The target is an SgcJ/EcaC family oxidoreductase from Hymenobacter.

Target sequence: MPLLALSTFTYGQTKTDEAQINKILDGYMAVDTNTKKLNFDVLLSNSTEDASWVNIVGMHWKGRETMRKAFHAMFEERDMFKNVPFEKKSTTIRFVTPDVAIASVVTHVGEFFPPDGVNRGFNVNPAADEMGTMVFVKKNGKWLFTSGQNTVVDARAVDPMK

Starting minibinder sequence: IIDEPSKGMTYAQVADKLAEATEAIDAAKPSDEKLLADVDELIQFVQDSDLDDFEKAMLIYSVVKHLLIDR

Here is the predicted structure of the unmutated complex.
């Protein structure tokens, strides 16, 4: 009885764990609303205080409050992403331990023109997929985001010899 | 390439000068040595500006990508 019950509970908990993480990711990516924009409040309210983010150009924002300020500056104070759609394409979740998970998230990002959204020719960033590695930890029965890094899937880098 | 200092320029003014300069460089089709010198000049132009570090990084990235990577 006890050993069999423990095994069943652990399996059922893993299914619930994946659902909790997907709920955070779907909220962050605005999947439920299909508004094609990021909802940083969903991510930040489900983050550890010491969470960090590494953006596409390698800036490392250490701490949830630093992340909050940086995201607001990027999306509220700058017009770069004003009309740029973000769309979640896929999510893969791997449990490293019962309390640590890594999500690999592919997002399609529309064409944009750093840093003010005005196309000047030299500053065209074409539409591309971006790959996010996002680490989640379970604390007090709740899954929280704690570390993320974003990079661009550059088709030119796939075959550098050709 | 740019004979005007960037200090005191707005973000849009710096970006507009870079657009003019990159267009001129593209039209001139310079040798590799001249191209690298021109890119160094544009990087210095951005670095000398009053823009914040994020703005500088994005403009420098765009110039390098356009002139050196996308060629």
């Amino acid at each position: 009885m006890p050993l069999l019950a423990l095994s069943t509970f652990t399996y059922g908990q893993t299914k619930t764990d994946e659902a909790q993480i997907n709920k955070i990711l779907d909220g962050y990516m605005a999947v439920d609303t299909n508004t094609k924009k990021l909802n940083f409040d969903v991510l930040l309210s489900n983050s550890t205080e010491d969470a960090s983010w590494v953006n596409i150009v390698g800036m490392h924002w250490k701490g949830r409050e630093t992340m909050r300020k940086a995201f607001h500056a990027m999306f509220e104070e700058r017009d770069m992403f004003k009309n740029v759609p973000f769309e979640k394409k896929s999510t893969t979740i791997r449990f490293v331990t019962p309390d640590v998970a890594i999500a690999s998230v592919v997002t399609h990002v529309g064409e944009f023109f750093p840093p003010d959204g005005v196309n000047r020719g030299f500053n065209v960033n074409p539409a591309a997929d971006e790959m996010g590695t996002m680490v989640f930890v379970k604390k007090n029965g709740k899954w929280l985001f704690t570390s993320g890094q974003n990079t661009v899937v550059d088709a030119r880098a796939v075959d550098p010899m050709k | 390439i740019i004979d005007e200092p960037s200090k005191g320029m707005t973000y849009a003014q710096v970006a507009d000068k870079l657009a003019e300069a990159t267009e001129a460089i593209d039209a001139a089709k310079p040798s590799d040595e001249k191209l690298l010198a021109d890119v160094d000049e544009l990087i210095q132009f951005v670095q000398d500006s009053d823009l914040d570090d994020f703005e500088k990084a994005m403009l420098i990235y765009s110039v390098v990508k356009h002139l050196l990577i996308d060629r």

All structures and outcomes here are computed rather than measured, with effects on binding predicted from modelled interfaces.

The starting design is our first reference, and its D16, on helix 1, forms a salt bridge with the target's R120. True or false: D to Y at position 16 weakens predicted binding?

Result: False; predicted binding barely shifts, and D16 stays. The tyrosine only grazes R120, so the salt bridge seems dispensable here, at least when a neutral residue takes over.

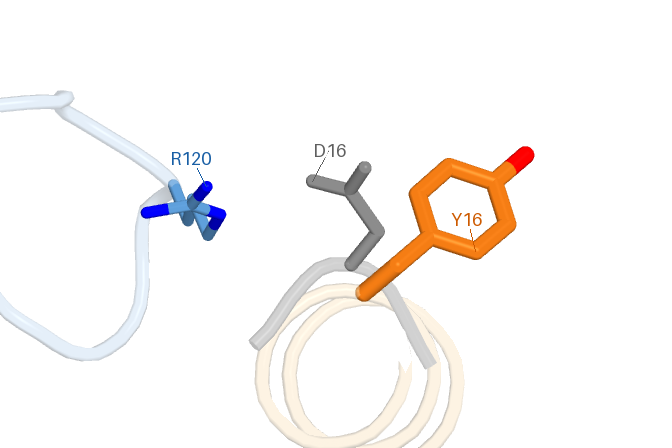
D to Y at position 16 beside target R120, with the old side chain gray, the new one orange and target residues blue. Dashes in these pictures mark polar contacts in a single prediction; a bond that most other predictions lack is treated as absent in the text.

Binder A12, a turn earlier, makes only glancing contact with target R120. Gain, loss or no change from A to E at position 12?

Result: No change is predicted, so the reference stands. The glutamate sits near the target's D116, another negative charge, and binder M58 loses contact with target V57. Neither appears to cost much.

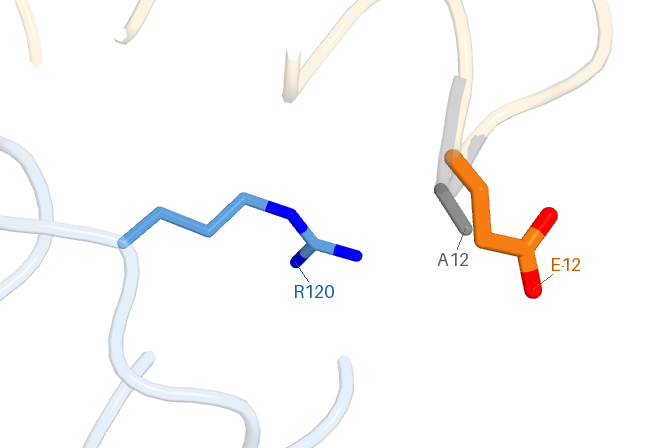
A to E at position 12, shown with target R120.

On helix 3, binder M58 rests against the target's V57 and P114. Is the variant with M to L at position 58 predicted to bind more strongly?

Result: No, it appears comparable in the model, and M58 stays. Leucine touches target P115 instead, while binder F54 loses target M80. One set of hydrophobic contacts may simply substitute for another.

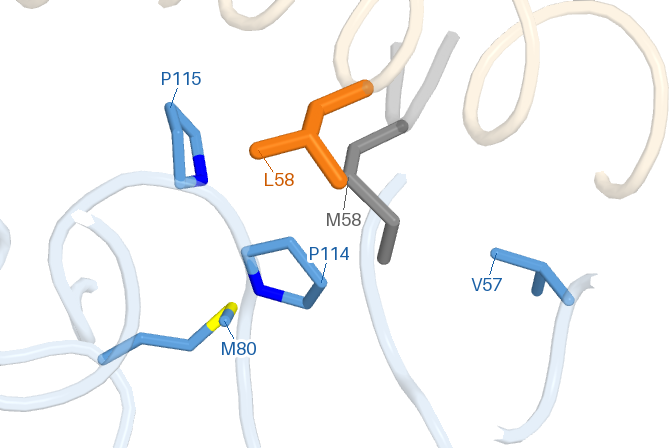
M to L at position 58, among target V57, M80, P114 and P115.

The binder's small A15 lies against target R120. After A to Q at position 15, is this a worse binder than the reference?

Result: Yes, it is predicted to bind worse. The variant cannot be placed reliably on the target, so its contacts are unknown. Glutamine may need more room than alanine's methyl group occupies.

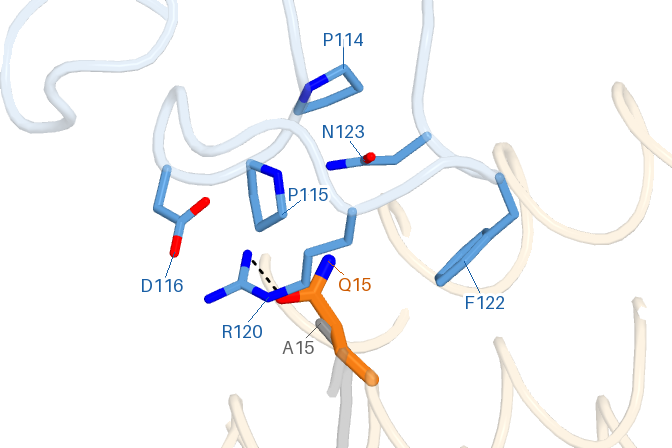
A to Q at position 15, near target P115, D116, R120 and F122.

Arginine puts a long, positive side chain where that same alanine meets target R120. True or false: A to R at position 15 makes a weaker binder?

Result: True, predicted binding weakens, and no dependable binding mode emerges. Repulsion from R120 could contribute, but neutral glutamine also loses ground, which makes size the simpler explanation.

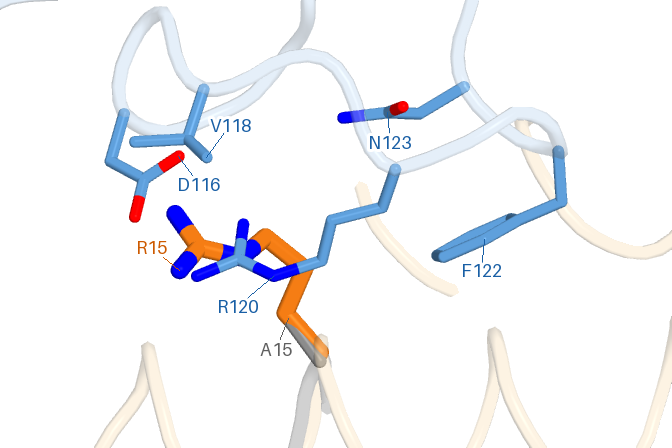
A to R at position 15, laid onto the earlier design's pose near target D116, R120 and F122.

Farther along helix 1, binder T22 touches the ring of target F122. Gain, loss or no change from T to W at position 22?

Result: A predicted loss. The modelled complex becomes uncertain. Aromatic rings often pair well, but this spot may lack the space or geometry for tryptophan.

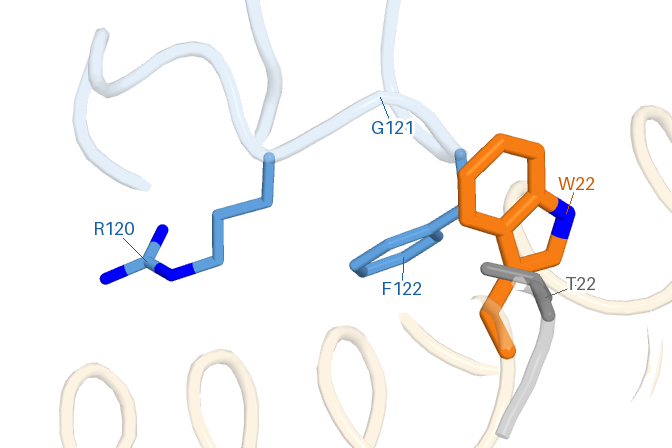
T to W at position 22, beside target R120, G121 and F122.

Binder H66 meets the same target F122 from helix 3. Is the variant with H to I at position 66 predicted to bind more strongly?

Result: No, it is expected to bind more weakly, and its position on the target is unclear. A branched aliphatic side chain may be a poor replacement for histidine's flat ring.

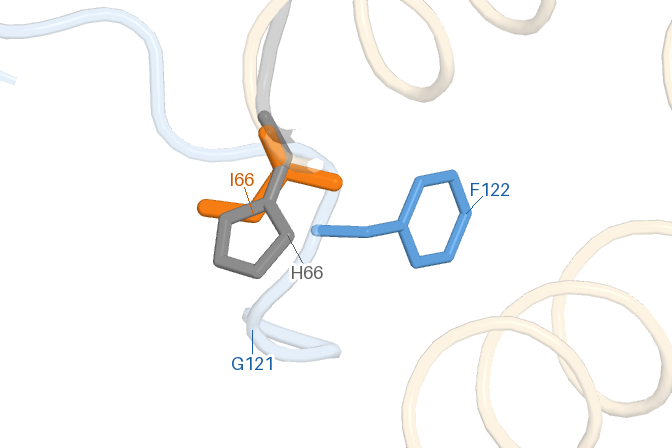
H to I at position 66, beside target G121 and F122.

The reference still has A15 tucked against target R120. After A to Y at position 15, is the variant a worse binder?

Result: Yes, it binds worse in the prediction, again without a trustworthy placement. An amide, a cation and an aromatic ring all fare poorly here, pointing to bulk as their shared problem.

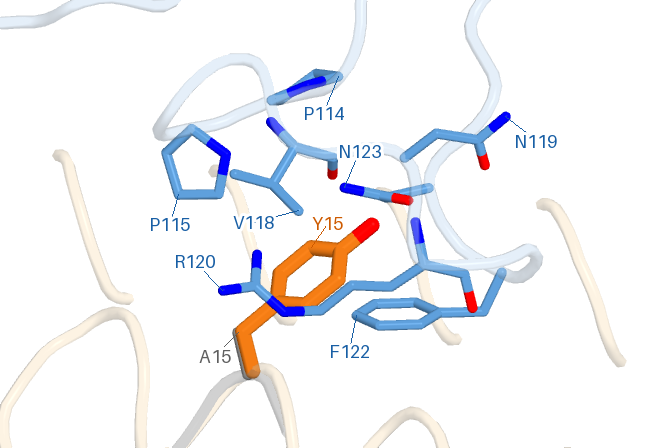
A to Y at position 15, laid onto the earlier design's pose near target P115, R120 and F122.

Leucine branches farther from the backbone than isoleucine, offering a different shape where binder H66 contacts target F122. True or false: H to L at position 66 weakens binding?

Result: True, computed binding is weaker. There is no reliable complex to inspect, but the two mutations together suggest that hydrophobicity alone cannot replace histidine's shape or polarity.

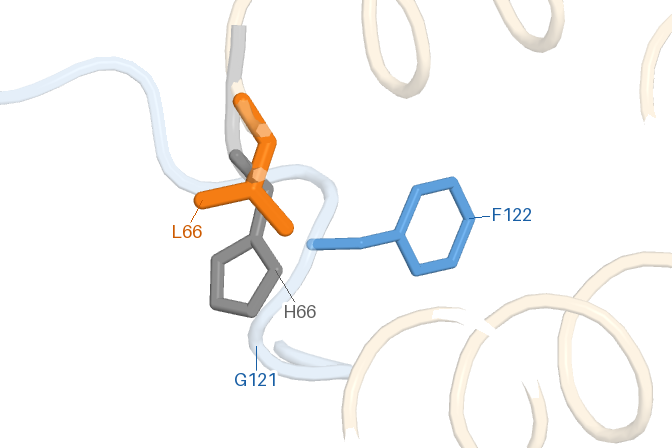
H to L at position 66, with target G121 and F122.

Back on helix 1, binder T22 presents a short, neutral side chain to target F122. Gain, loss or no change from T to K at position 22?

Result: Loss, according to the prediction, and the starting design remains the reference. The binding arrangement is unresolved. Lysine and tryptophan are both larger than threonine, so compactness may matter here too.

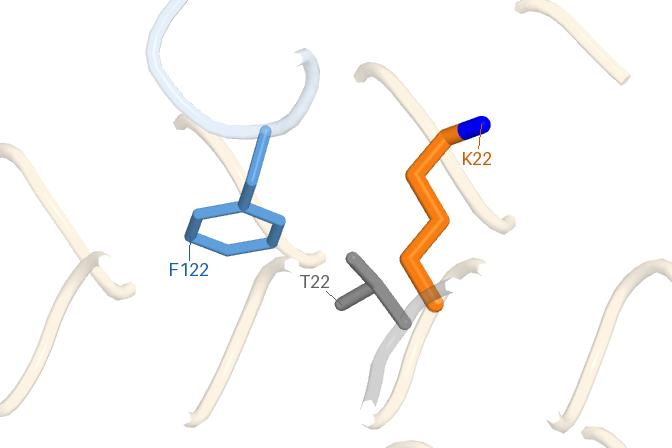
T to K at position 22, next to target F122.

Binder E55, on helix 3, only brushes the target's R78. Is the variant with E to D at position 55 predicted to bind more strongly?

Result: Yes, its modelled binding is stronger, and it becomes the reference. D55 forms a salt bridge with R78, which also pairs with binder D52. Aspartate is one carbon shorter than glutamate and probably holds the same charge in a better place.

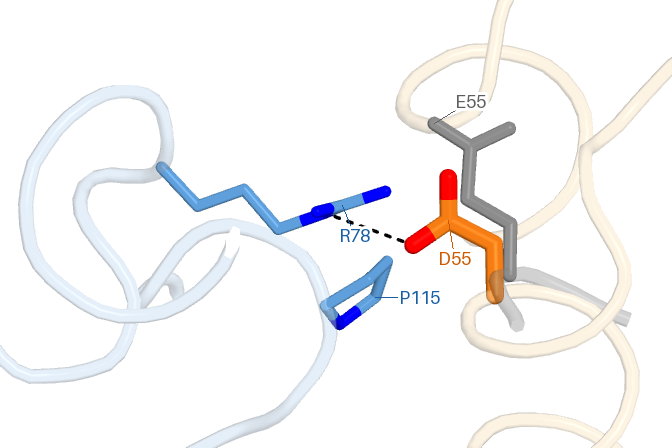
E to D at position 55, near target R78 and P115.

With D55 carried forward, we return to binder D16 and its salt bridge to target R120. After D to R at position 16, is this a worse binder than the reference?

Result: Yes, it is predicted to bind far worse, with no credible docking arrangement. Tyrosine is tolerated here in the starting design, so the missing bridge is unlikely to be the whole story. A positive charge facing R120 is the likelier culprit.

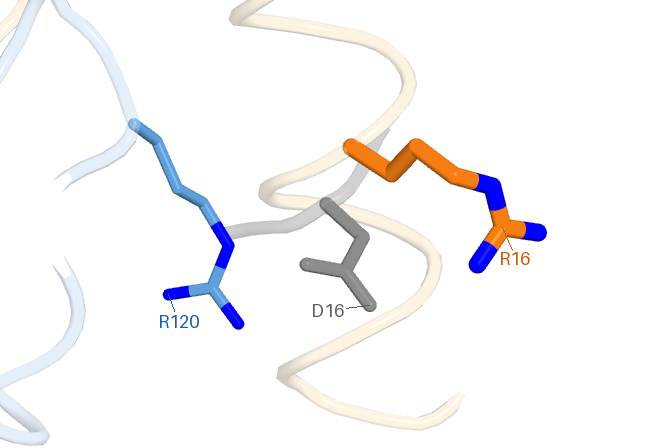
D to R at position 16, opposite target R120.

Binder A15 still sits against target R120 in the design carrying D55. True or false: A to Q at position 15 weakens binding in this background?

Result: True, predicted binding becomes far weaker, and A15 stays. Once more the model cannot settle on a complex. The added salt bridge elsewhere apparently cannot make up for the likely crowding here.

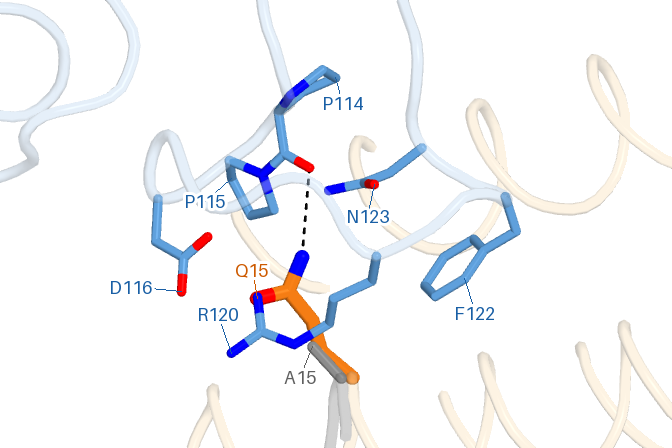
A to Q at position 15 in the D55 design, near target P115, D116, R120 and F122.

Near the end of helix 3, binder I69 has marginal contact with target R156. Gain, loss or no change from I to E at position 69?

Result: No change in predicted binding, so the mutation is not kept. E69 does form a salt bridge with R156. That arginine already has a partner in binder D70, and the extra attraction may only offset the cost of drawing a charge out of water.

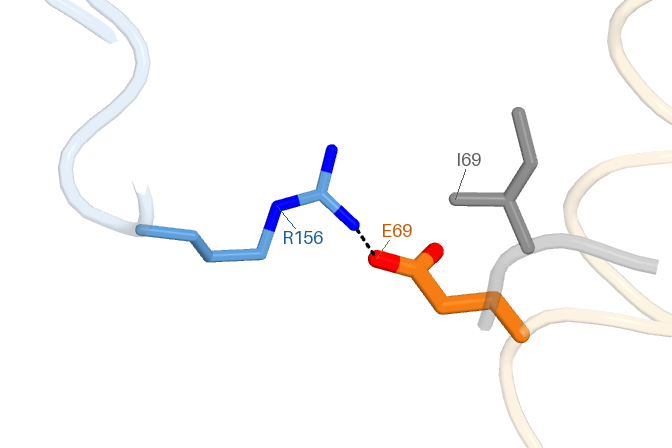
I to E at position 69, beside target R156.

Binder Y11, on helix 1, leans on the target's P115 and D116. Is the variant with Y to N at position 11 predicted to bind more strongly?

Result: Yes, the prediction is far stronger binding, and N11 joins D55 in the reference. Asparagine keeps the P115 contact and gives up D116, while binder A15 now reaches P115 too. Removing the bulky ring may let helix 1 fit this target loop more comfortably.

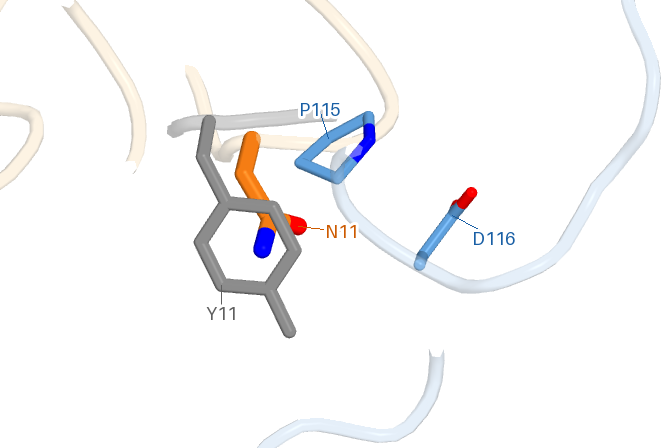
Y to N at position 11, beside target P115 and D116.

Binder L59 nestles against target P115 and F122. After L to I at position 59, is this a worse binder than the reference?

Result: No, it is predicted to bind about the same, and L59 stays. Isoleucine keeps both partners and adds target P114. Elsewhere, binder L51, M58 and K65 pick up target P115, M80 and P126, respectively. The contacts do not explain why this brings no benefit.

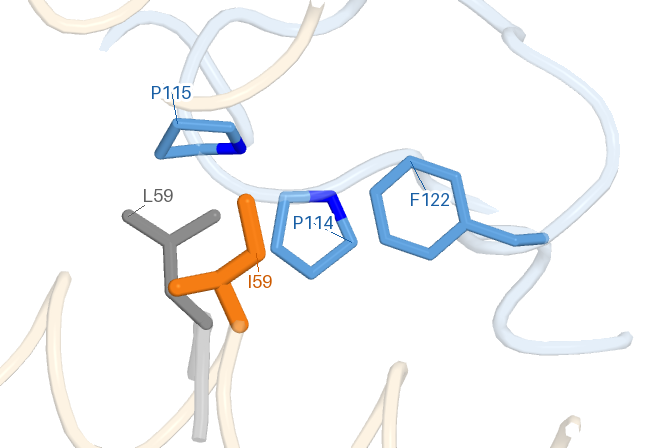
L to I at position 59, among target P114, P115 and F122.

The reference's N11 touches target P115. True or false: N to M at position 11 makes a weaker binder?

Result: False, predicted binding strengthens, and the reference now carries M11 and D55. Methionine contacts both P115 and D116 on the target. Binder F54 gains target A70 and A73 but loses M80, binder M58 gains target R78, and binder A15 leaves P115.

Tyrosine also touches D116, so that contact alone cannot explain the preference for methionine, then asparagine, then tyrosine. Perhaps a flexible, nonpolar chain follows the loop better than asparagine while avoiding the bulk of a ring.

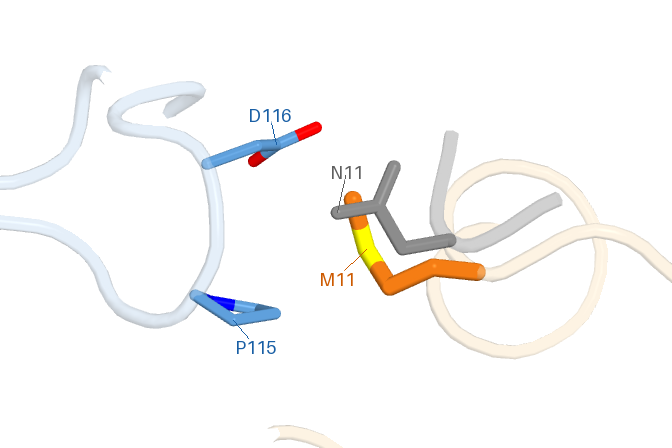
N to M at position 11, with target P115 and D116.

In the loop before helix 3, binder D52 forms a salt bridge with target R78. Gain, loss or no change from D to Y at position 52?

Result: A large predicted loss, so D52 stays. Tyrosine finds no consistent partner on the target. Binder F54 trades target A70 and A73 for M80, and binder M58 loses R78. The aspartate probably helps anchor this region in a way that D55 cannot manage alone.

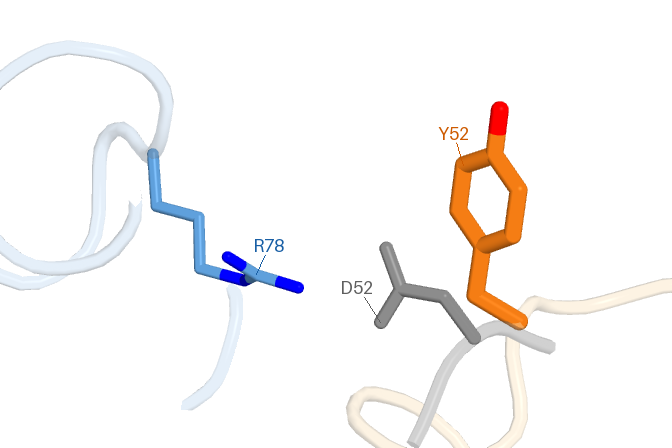
D to Y at position 52, shown with target R78.

Binder S62, on helix 3, fits against the target's F122 and N123. Is the variant with S to K at position 62 predicted to bind more strongly?

Result: No, it is expected to bind far more weakly, and S62 stays. Lysine keeps both contacts and adds a hydrogen bond to the backbone of target V124, while binder D55 gains target P115. However, binder F54, M58 and Y61 lose target A70, R78 and V57, respectively. Accommodating the long, charged side chain may disturb the wider interface by more than a hydrogen bond repays.

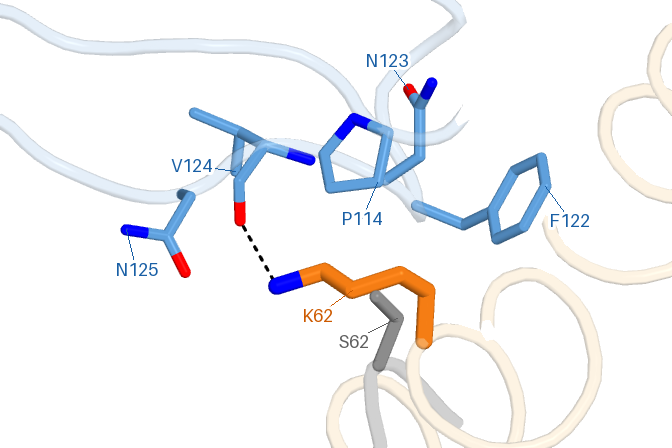
S to K at position 62, near target F122, N123, V124 and N125.

The best design overall carries two mutations, Y to M at position 11 and E to D at position 55. It is predicted to bind far better than the starting design, and its interface is modelled with confidence.

Final sequence: IIDEPSKGMTMAQVADKLAEATEAIDAAKPSDEKLLADVDELIQFVQDSDLDDFDKAMLIYSVVKHLLIDR

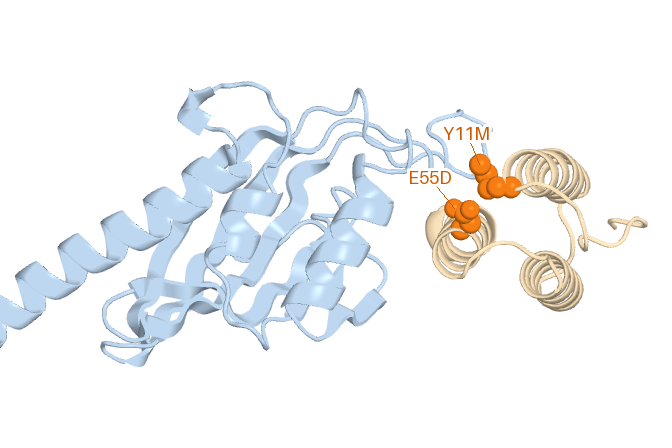
The final complex, with the target pale blue, the binder pale orange and side chains that differ from the start as orange spheres.

So what does this target want from a binder? The predictions favor a close fit around the target loop bearing P115, R120 and F122. Binder L18, A19, T22, L59, S62, V63 and H66 surround F122. Among the residues tried, the preferences are tiny alanine at binder position 15, compact threonine at 22, small serine at 62, and histidine over an aliphatic chain at 66. Against target P115 and D116, position 11 does best with flexible methionine. Positions 58 and 59 each tolerate a conservative hydrophobic swap, while binder F54, itself never mutated, covers target A70, A73 and M74.

The predictions also favor aspartates at binder positions 52 and 55, both paired with target R78. Other salt bridges seem less decisive: binder D16 can give way to tyrosine in the starting design, and a second acid beside target R156 adds little. Avoid a positive charge facing target R120, the loss of the acid at position 52, and larger side chains at positions 15, 22 and 62.